Sequence changes in a nanobody against a GyrI-like protein

The target was a GyrI-like small molecule binding domain-containing protein from Eubacteriales.

Target sequence: MPTTTYIIRFAHRAPTHSAPYEEQEHTTLAAAWESFRFFAEPDSAEVYSQIELVEYRYAEDTERMIARMEFSF

Starting nanobody, numbered sequentially along the chain: QVQLQESGGGLVQPGGSLRLSCAASGFTSSIKAMGWFRQAPGKEREFVAASQRDVDITNYADSVKGRFTISTDNAKNTVYLQMNSLNSGDTAVYYCAALNYKYLMSGPIGYVDYWGQGTQVTVSS

Computed backbone of the complex, before any changes:
């Protein structure tokens, strides 16, 4: 059972009526960083206004922000 | 400009497996992501799985995590969905989706640029 998970939260540029974020979970930090770096590239601004990488610890029920990218426009 | 053709649907018993394929043709160089949606009778089309082109980045709906696996063959412009441990809740028409944006596909459906015609998956006893 994993004790830690890494979550990337994706906020949409053109918000709709539904949930304000999409999420992506990763079991390792390395996989999470690969995805974060890919989506942090400027062409993600077409869809997203912000992405945020957090570490979640199940035992403590706590989050720690590792990185965030905000896109202008 | 892009056409998507699904295959691999059919009738399967609970607990069984199926593998769907979706081949893209036409102006495929514009595609940034491919994925799968499904629609059961009387329900809205819902996200199943997505894969980002050029990287090994995938994401899944909670209802299929651990049972379904999306994979790609970029040389053939083809995406696959391996469906294991099928149950009656998986009965639906499965649609291939492709788009010109980096997008997880679990949000608004309006960002999808191209849809296939769909392939029926039926899980029955």
């Amino acid at each position: 059972m994993p004790t830690t998970t890494y979550i990337i939260r994706f906020a949409h540029r053109a918000p709709t009526h539904s949930a304000p974020y999409e999420e992506q979970e990763h079991t390792t930090l390395a996989a999470a960083w690969e995805s974060f770096r890919f989506f942090a590239e400027p062409d993600s601004a077409e869809v997203y206004s912000q992405i945020e990488l957090v570490e979640y610890r199940y035992a403590e029920d706590t989050e720690r922000m590792i990185a965030r990218m905000e896109f202008s426009f | 400009q892009v056409q998507l053709q699904e295959s691999g649907g059919g009738l399967v018993q609970p607990g069984g497996s199926l593998r769907l394929s979706c081949a893209a043709s036409g102006f495929t160089s514009s595609i940034k992501a491919m994925g799968w949606f499904r629609q059961a009778p009387g329900k809205e089309r819902e996200f199943v799985a997505a894969s980002q082109r050029d990287v090994d980045i995938t994401n899944y709906a909670d209802s299929v995590k651990g049972r379904f696996t999306i994979s790609t063959d970029n040389a053939k412009n083809t995406v696959y969905l391996q469906m294991n441990s099928l149950n009656s809740g998986d009965t639906a028409v499965y649609y291939c989706a492709a788009l010109n944006y980096k997008y997880l596909m679990s949000g608004p459906i309006g960002y999808v640029d191209y849809w296939g015609q769909g392939t029926q998956v039926t899980v029955s006893s």

All structures and binding effects described here came from computation rather than measurement.

The mutant Q52I+G107S was predicted to bind the target much more loosely than the starting design. Q52 in CDR2 had rested against the target's helical F38 and F39, and G107 in CDR3 had made a backbone hydrogen bond to target E22. The mutant could not be placed reliably. Isoleucine adds branching and serine restricts a backbone that glycine leaves flexible, so either could have been responsible.

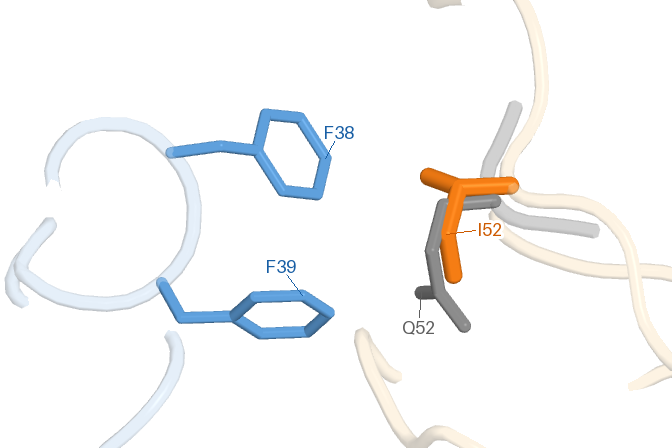
Q52I beside target F38 and F39, with the old side chain gray, the new one orange and target residues blue. Here and below, any dashes link polar atoms that lie close in one sampled model; a bond that most other predictions lack is treated as absent in the text.

According to the model, S106N likely diminished binding. S106 in CDR3 had hydrogen bonded to the target's strand residue E22 through both backbone and side chain, and the mutant's position on the target was uncertain. The longer amide of asparagine may not reproduce the geometry of the serine hydroxyl.

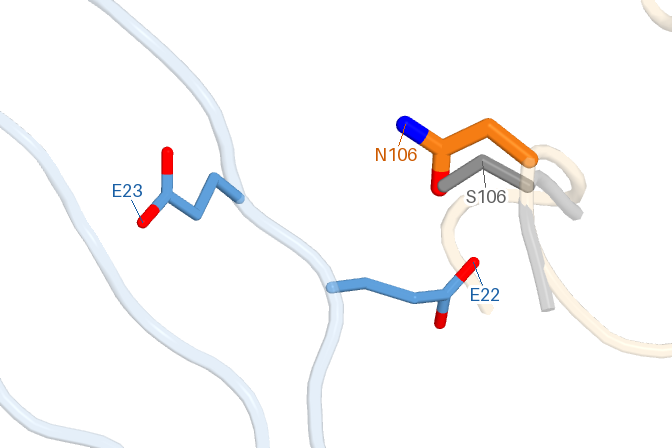
S106N beside target E22 and E23.

K102Y+M105N was likely a large setback. K102 in CDR3 had formed salt bridges with target E41 and D43, hydrogen bonded to the backbone of target F38 and lain against target F38 and F39. The binder's M105 had only grazed target E22. No dependable complex emerged. Removing the positive charge from an acidic site was the more plausible cause, although neither change was tested alone.

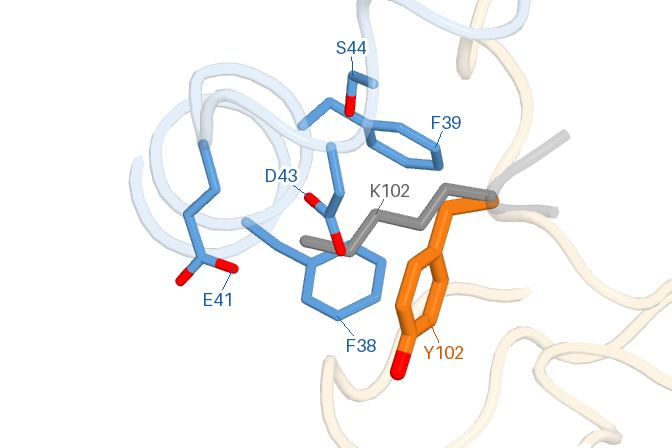
K102Y, laid onto the earlier design's pose, with target F38, F39, E41, D43 and S44.

A33S+Y101K was a predicted improvement on the starting design and became the current lead, with both changes carried forward. Position 33 in CDR1 made no lasting target contact as either alanine or serine. In CDR3, K101 lay against target E46 and V47, as the tyrosine had. A positive charge may suit this acidic surface, but no new salt bridge appeared and the gain could not be assigned to either change.

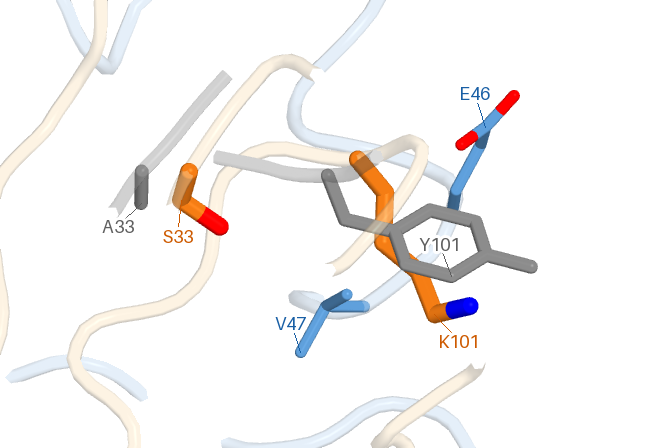
Y101K and A33S, with target E46 and V47.

With G107S+Y111W, the binder was expected to hold the target far more loosely than the current lead did. In the lead, Y111 in CDR3 contacted target H12 and V47 and hydrogen bonded to the backbone of target A14, while G107 bonded to target E22. The mutant had no well-defined placement. Tryptophan is bulkier and lacks the tyrosine hydroxyl, but G107S had now appeared in two sharply weaker predictions and was also suspect.

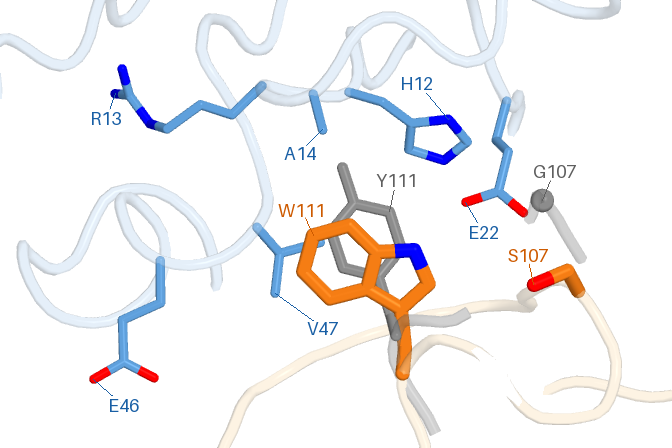
Y111W and G107S, with target H12, R13, A14, E22, E46 and V47.

The model indicated that L104V likely weakened binding. L104 in CDR3 had sat among target F10, E22, Q24 and F39, with a backbone hydrogen bond to target Y48. Valine kept all of this except the contact with Q24, suggesting that the shorter side chain underfilled the site. A new hydrogen bond from binder N59 to target Q24 and a new contact from binder Y103 to target H12 did not compensate.

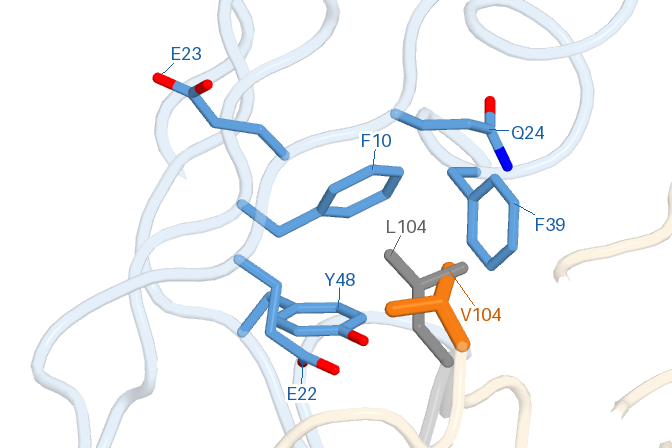
L104V with target F10, E22, E23, Q24, F39 and Y48.

S106N+P108L was likely a major setback. P108 in CDR3 had rested on target H12 and T16, close to where S106 bonded to target E22. The complex could not be modelled with confidence. The drop exceeded that of S106N alone in the earlier background, hinting that exchanging the rigid proline for leucine carried its own cost.

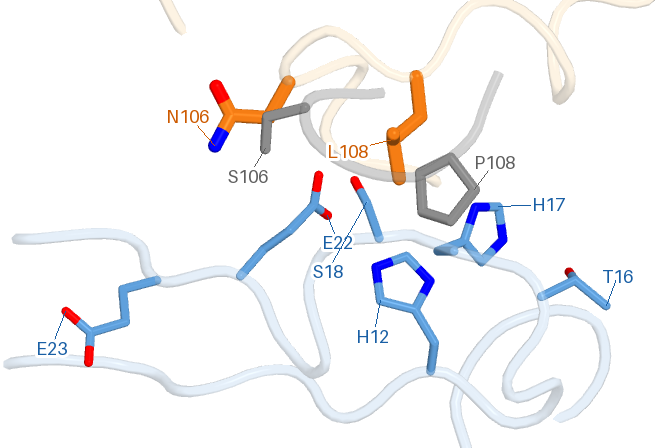
P108L and S106N, with target H12, T16, H17, S18, E22 and E23.

Y103L was a steep predicted regression from the current lead. The ring of Y103 in CDR3 had lain against target E22, V47 and Y48, and the leucine mutant found no reliable placement. Hydrophobicity alone was apparently insufficient, since leucine offers neither the flat ring nor the hydroxyl of tyrosine.

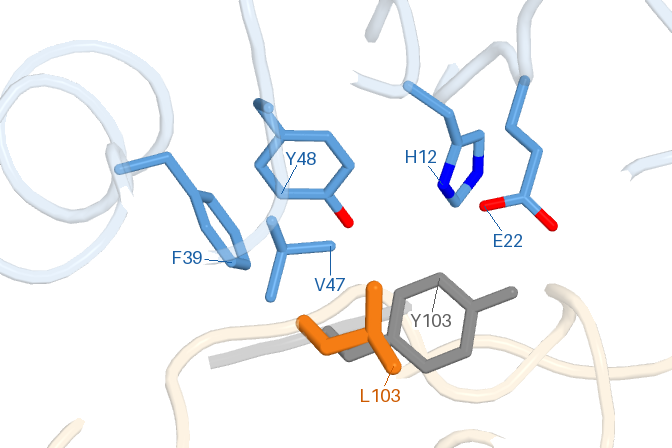
Y103L with target H12, E22, F39, V47 and Y48.

The mutant Q52V+Y103H was predicted to bind much less tightly than the current lead. It altered both the Q52 contact with target F38 and F39 and the Y103 contact with target E22, V47 and Y48, and its binding mode was unresolved. Valine is shorter than glutamine, and histidine has a smaller ring than tyrosine. Both may have covered less surface, but their effects were not separable.

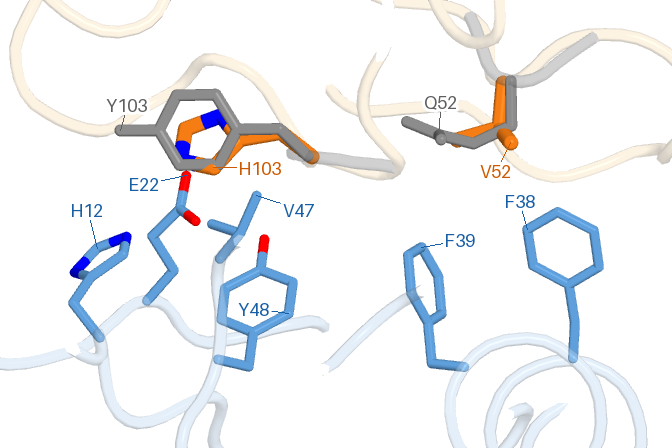
Y103H and Q52V, with target H12, E22, F38, F39, V47 and Y48.

In the model, L104M+P108E likely reduced binding greatly, and no trustworthy complex was obtained. Methionine replaced the branched leucine between target F10 and F39 with a more flexible chain. Glutamate removed the proline ring from target H12 and T16 and brought negative charge toward an already acidic target. Either could account for the result.

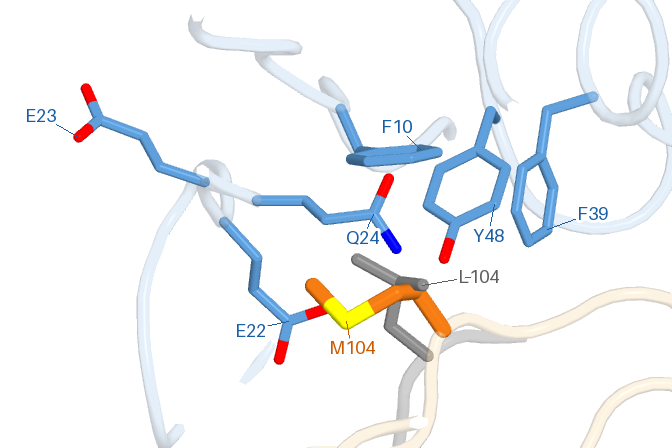
L104M with target F10, E22, E23, Q24, F39 and Y48.

L104P was likely a severe setback. The mutant could not be positioned with any certainty. Proline lacks the reach with which leucine spanned target F10, E22, Q24 and F39, and its constrained backbone, which has no amide hydrogen, may also have disturbed the hydrogen bond to target Y48.

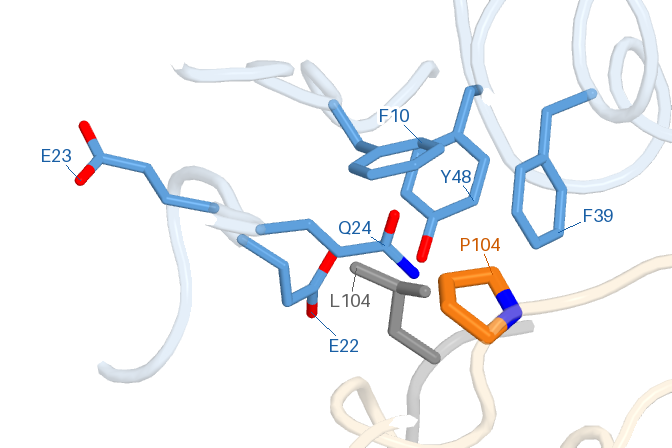
L104P with target F10, E22, E23, Q24, F39 and Y48.

S106N+P108S was a predicted regression from the current lead. N106 kept the backbone hydrogen bond and close contact with target E22 but lost the side-chain hydrogen bond, consistent with a specific role for the serine hydroxyl. S108 only brushed target H12 and S18, where proline had sat firmly on target H12 and T16. Binder Y111 also lost contact with target H12, so the effect extended along the loop.

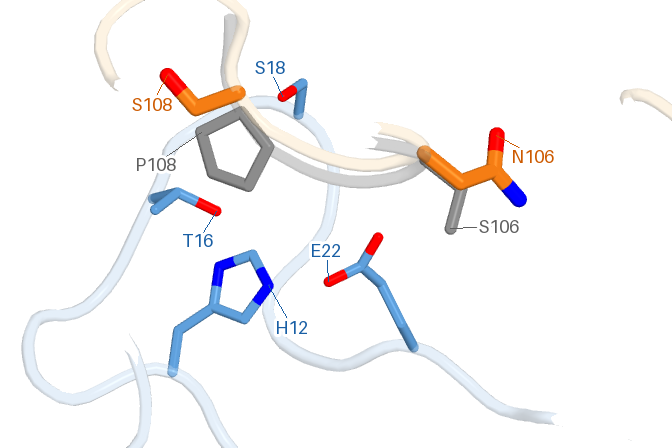
P108S and S106N, with target H12, T16, S18 and E22.

With V55L+Y111M, the binder was expected to bind far more weakly than the current lead. V55 in CDR2 had touched target F38, and Y111 had spanned target H12, A14 and V47. The mutant's placement was unreliable. Methionine removed the tyrosine ring and hydroxyl, while leucine may have crowded target F38, and neither change was isolated.

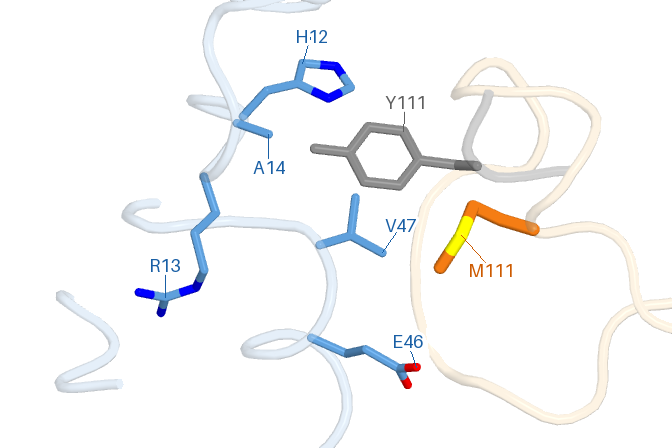
Y111M with target H12, R13, A14, E46 and V47.

The model suggested that P108Q likely diminished binding. Glutamine made only glancing contact with target H12 and A14, in place of the proline's seat on target H12 and T16. Binder S106 fitted less closely against target E22 and binder Y111 left target H12, although binder Y103 gained contact there. These shifts suggested that the proline helped hold its neighbors in position.

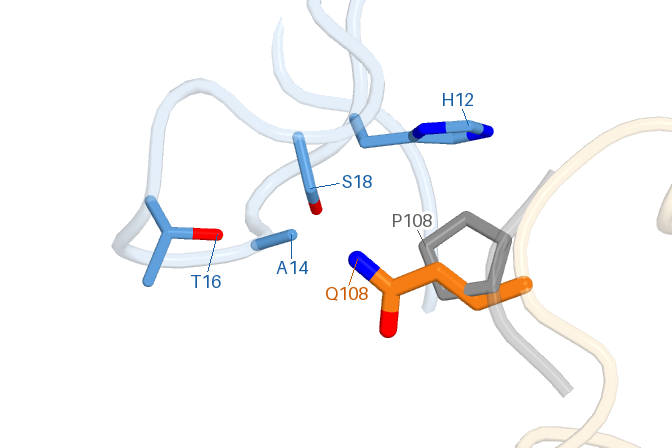
P108Q with target H12, A14, T16 and S18.

N100S+Y103F was likely a large setback, with no credible complex obtained. N100 in CDR3 had made only marginal contact with target E46. Phenylalanine preserved the ring that had met target E22, V47 and Y48 but removed its hydroxyl. Because Y103 had shown no hydrogen bond to the target, the contacts did not explain the loss, and an effect of N100S on loop shape remained possible.

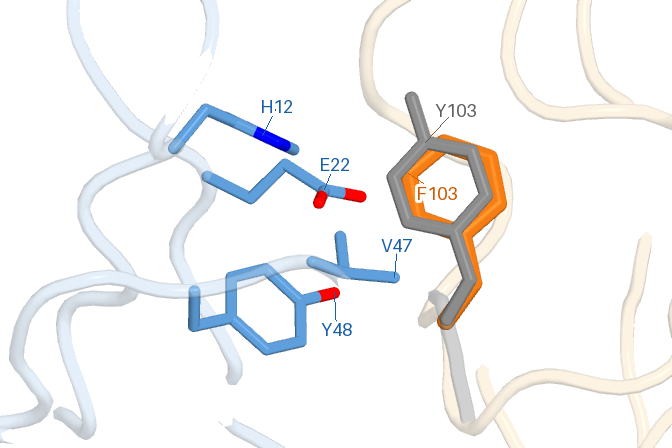
Y103F with target H12, E22, V47 and Y48.

S106P was a sharp predicted regression from the current lead. The mutant had no settled position on the target. Proline removed both the hydroxyl and the backbone amide hydrogen from a residue that had hydrogen bonded to target E22 through side chain and backbone. This may explain why it fared worse than asparagine, which retains an ordinary backbone.

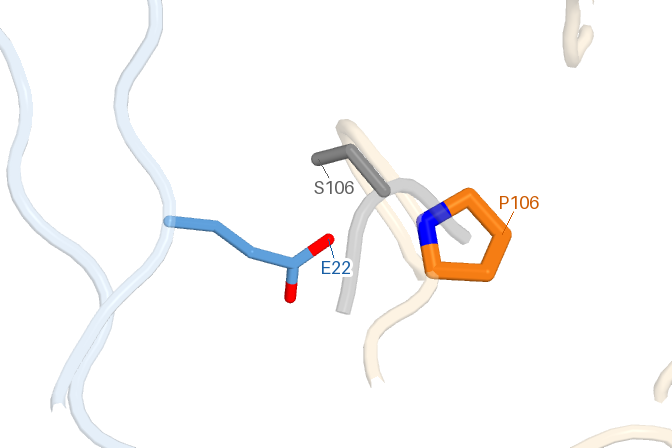
S106P, laid onto the earlier design's pose, with target E22.

The mutant P108L was predicted to bind far more loosely than the current lead, and its placement was uncertain. Leucine was thus sufficient for a large predicted loss without S106N. Since both polar and hydrophobic replacements had fared poorly, the site at target H12 and T16 probably depended on the compact shape and fixed backbone of proline.

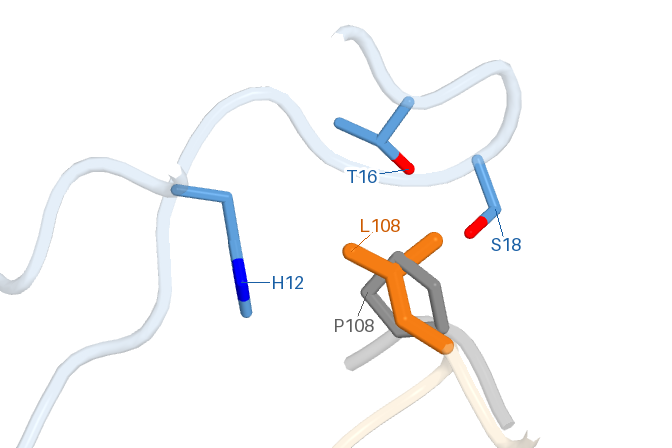
P108L with target H12, T16 and S18.

According to the model, L99A likely enhanced binding, and this mutant became the current lead. Neither leucine nor alanine at this position near the base of CDR3 made lasting contact with the target, and binder Y103 lost its contact with target Y48. The contacts therefore did not explain the gain. The smaller side chain may have let the loop settle more favorably.

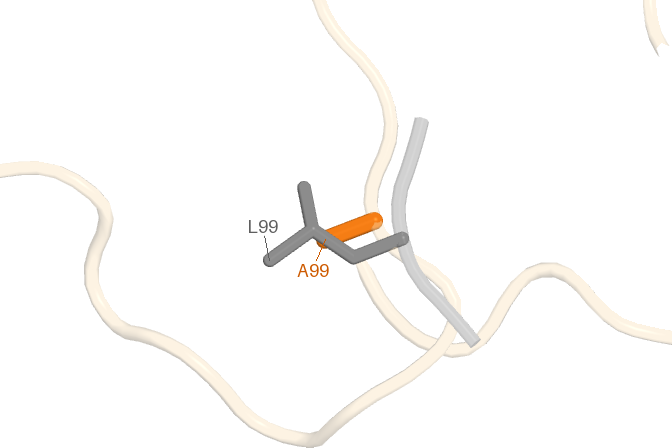
L99A, with no target residue close enough to be drawn.

The best design overall was A33S+L99A+Y101K. It was predicted to bind far better than the starting design, with moderate confidence in the modelled interface.

Final sequence: QVQLQESGGGLVQPGGSLRLSCAASGFTSSIKSMGWFRQAPGKEREFVAASQRDVDITNYADSVKGRFTISTDNAKNTVYLQMNSLNSGDTAVYYCAAANKKYLMSGPIGYVDYWGQGTQVTVSS

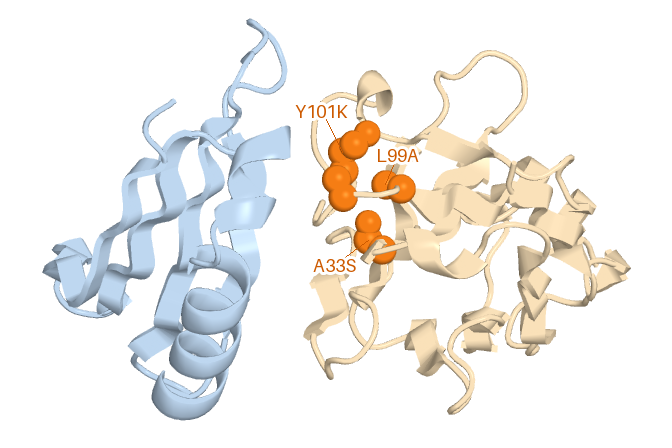
The final complex, with the target pale blue, the binder pale orange and side chains that differ from the start as orange spheres.

Overall, the predictions favored a binder whose CDR3 combined positive charge, closely fitted hydrophobic side chains and backbone hydrogen bonds. In the final design, binder K32 and K102 paired with target D43, K102 also paired with target E41, and binder K101 lay beside target E46 and V47. The binder's central segment needed leucine at 104 between target F10 and F39, and tyrosine at 103 against target E22 and V47. The backbone of binder residues 105 to 107 hydrogen bonded to target E22, with serine preferred at 106 for its hydroxyl and proline at 108 for its fit on target H12.

Binder Q52, V55 and I57 covered the target helix around F38, and binder Y111 met target H12 and V47. The case for keeping Q52, V55, K102, G107 and Y111 rested on paired changes only, and K32 and I57 were never varied. The predictions argued against shortening L104, placing proline at 104 or 106, or replacing Y103, S106 or P108 with the residues tried. They favored leaving this contact core intact and making changes at its edge or at supporting positions, as with A33S+Y101K and L99A.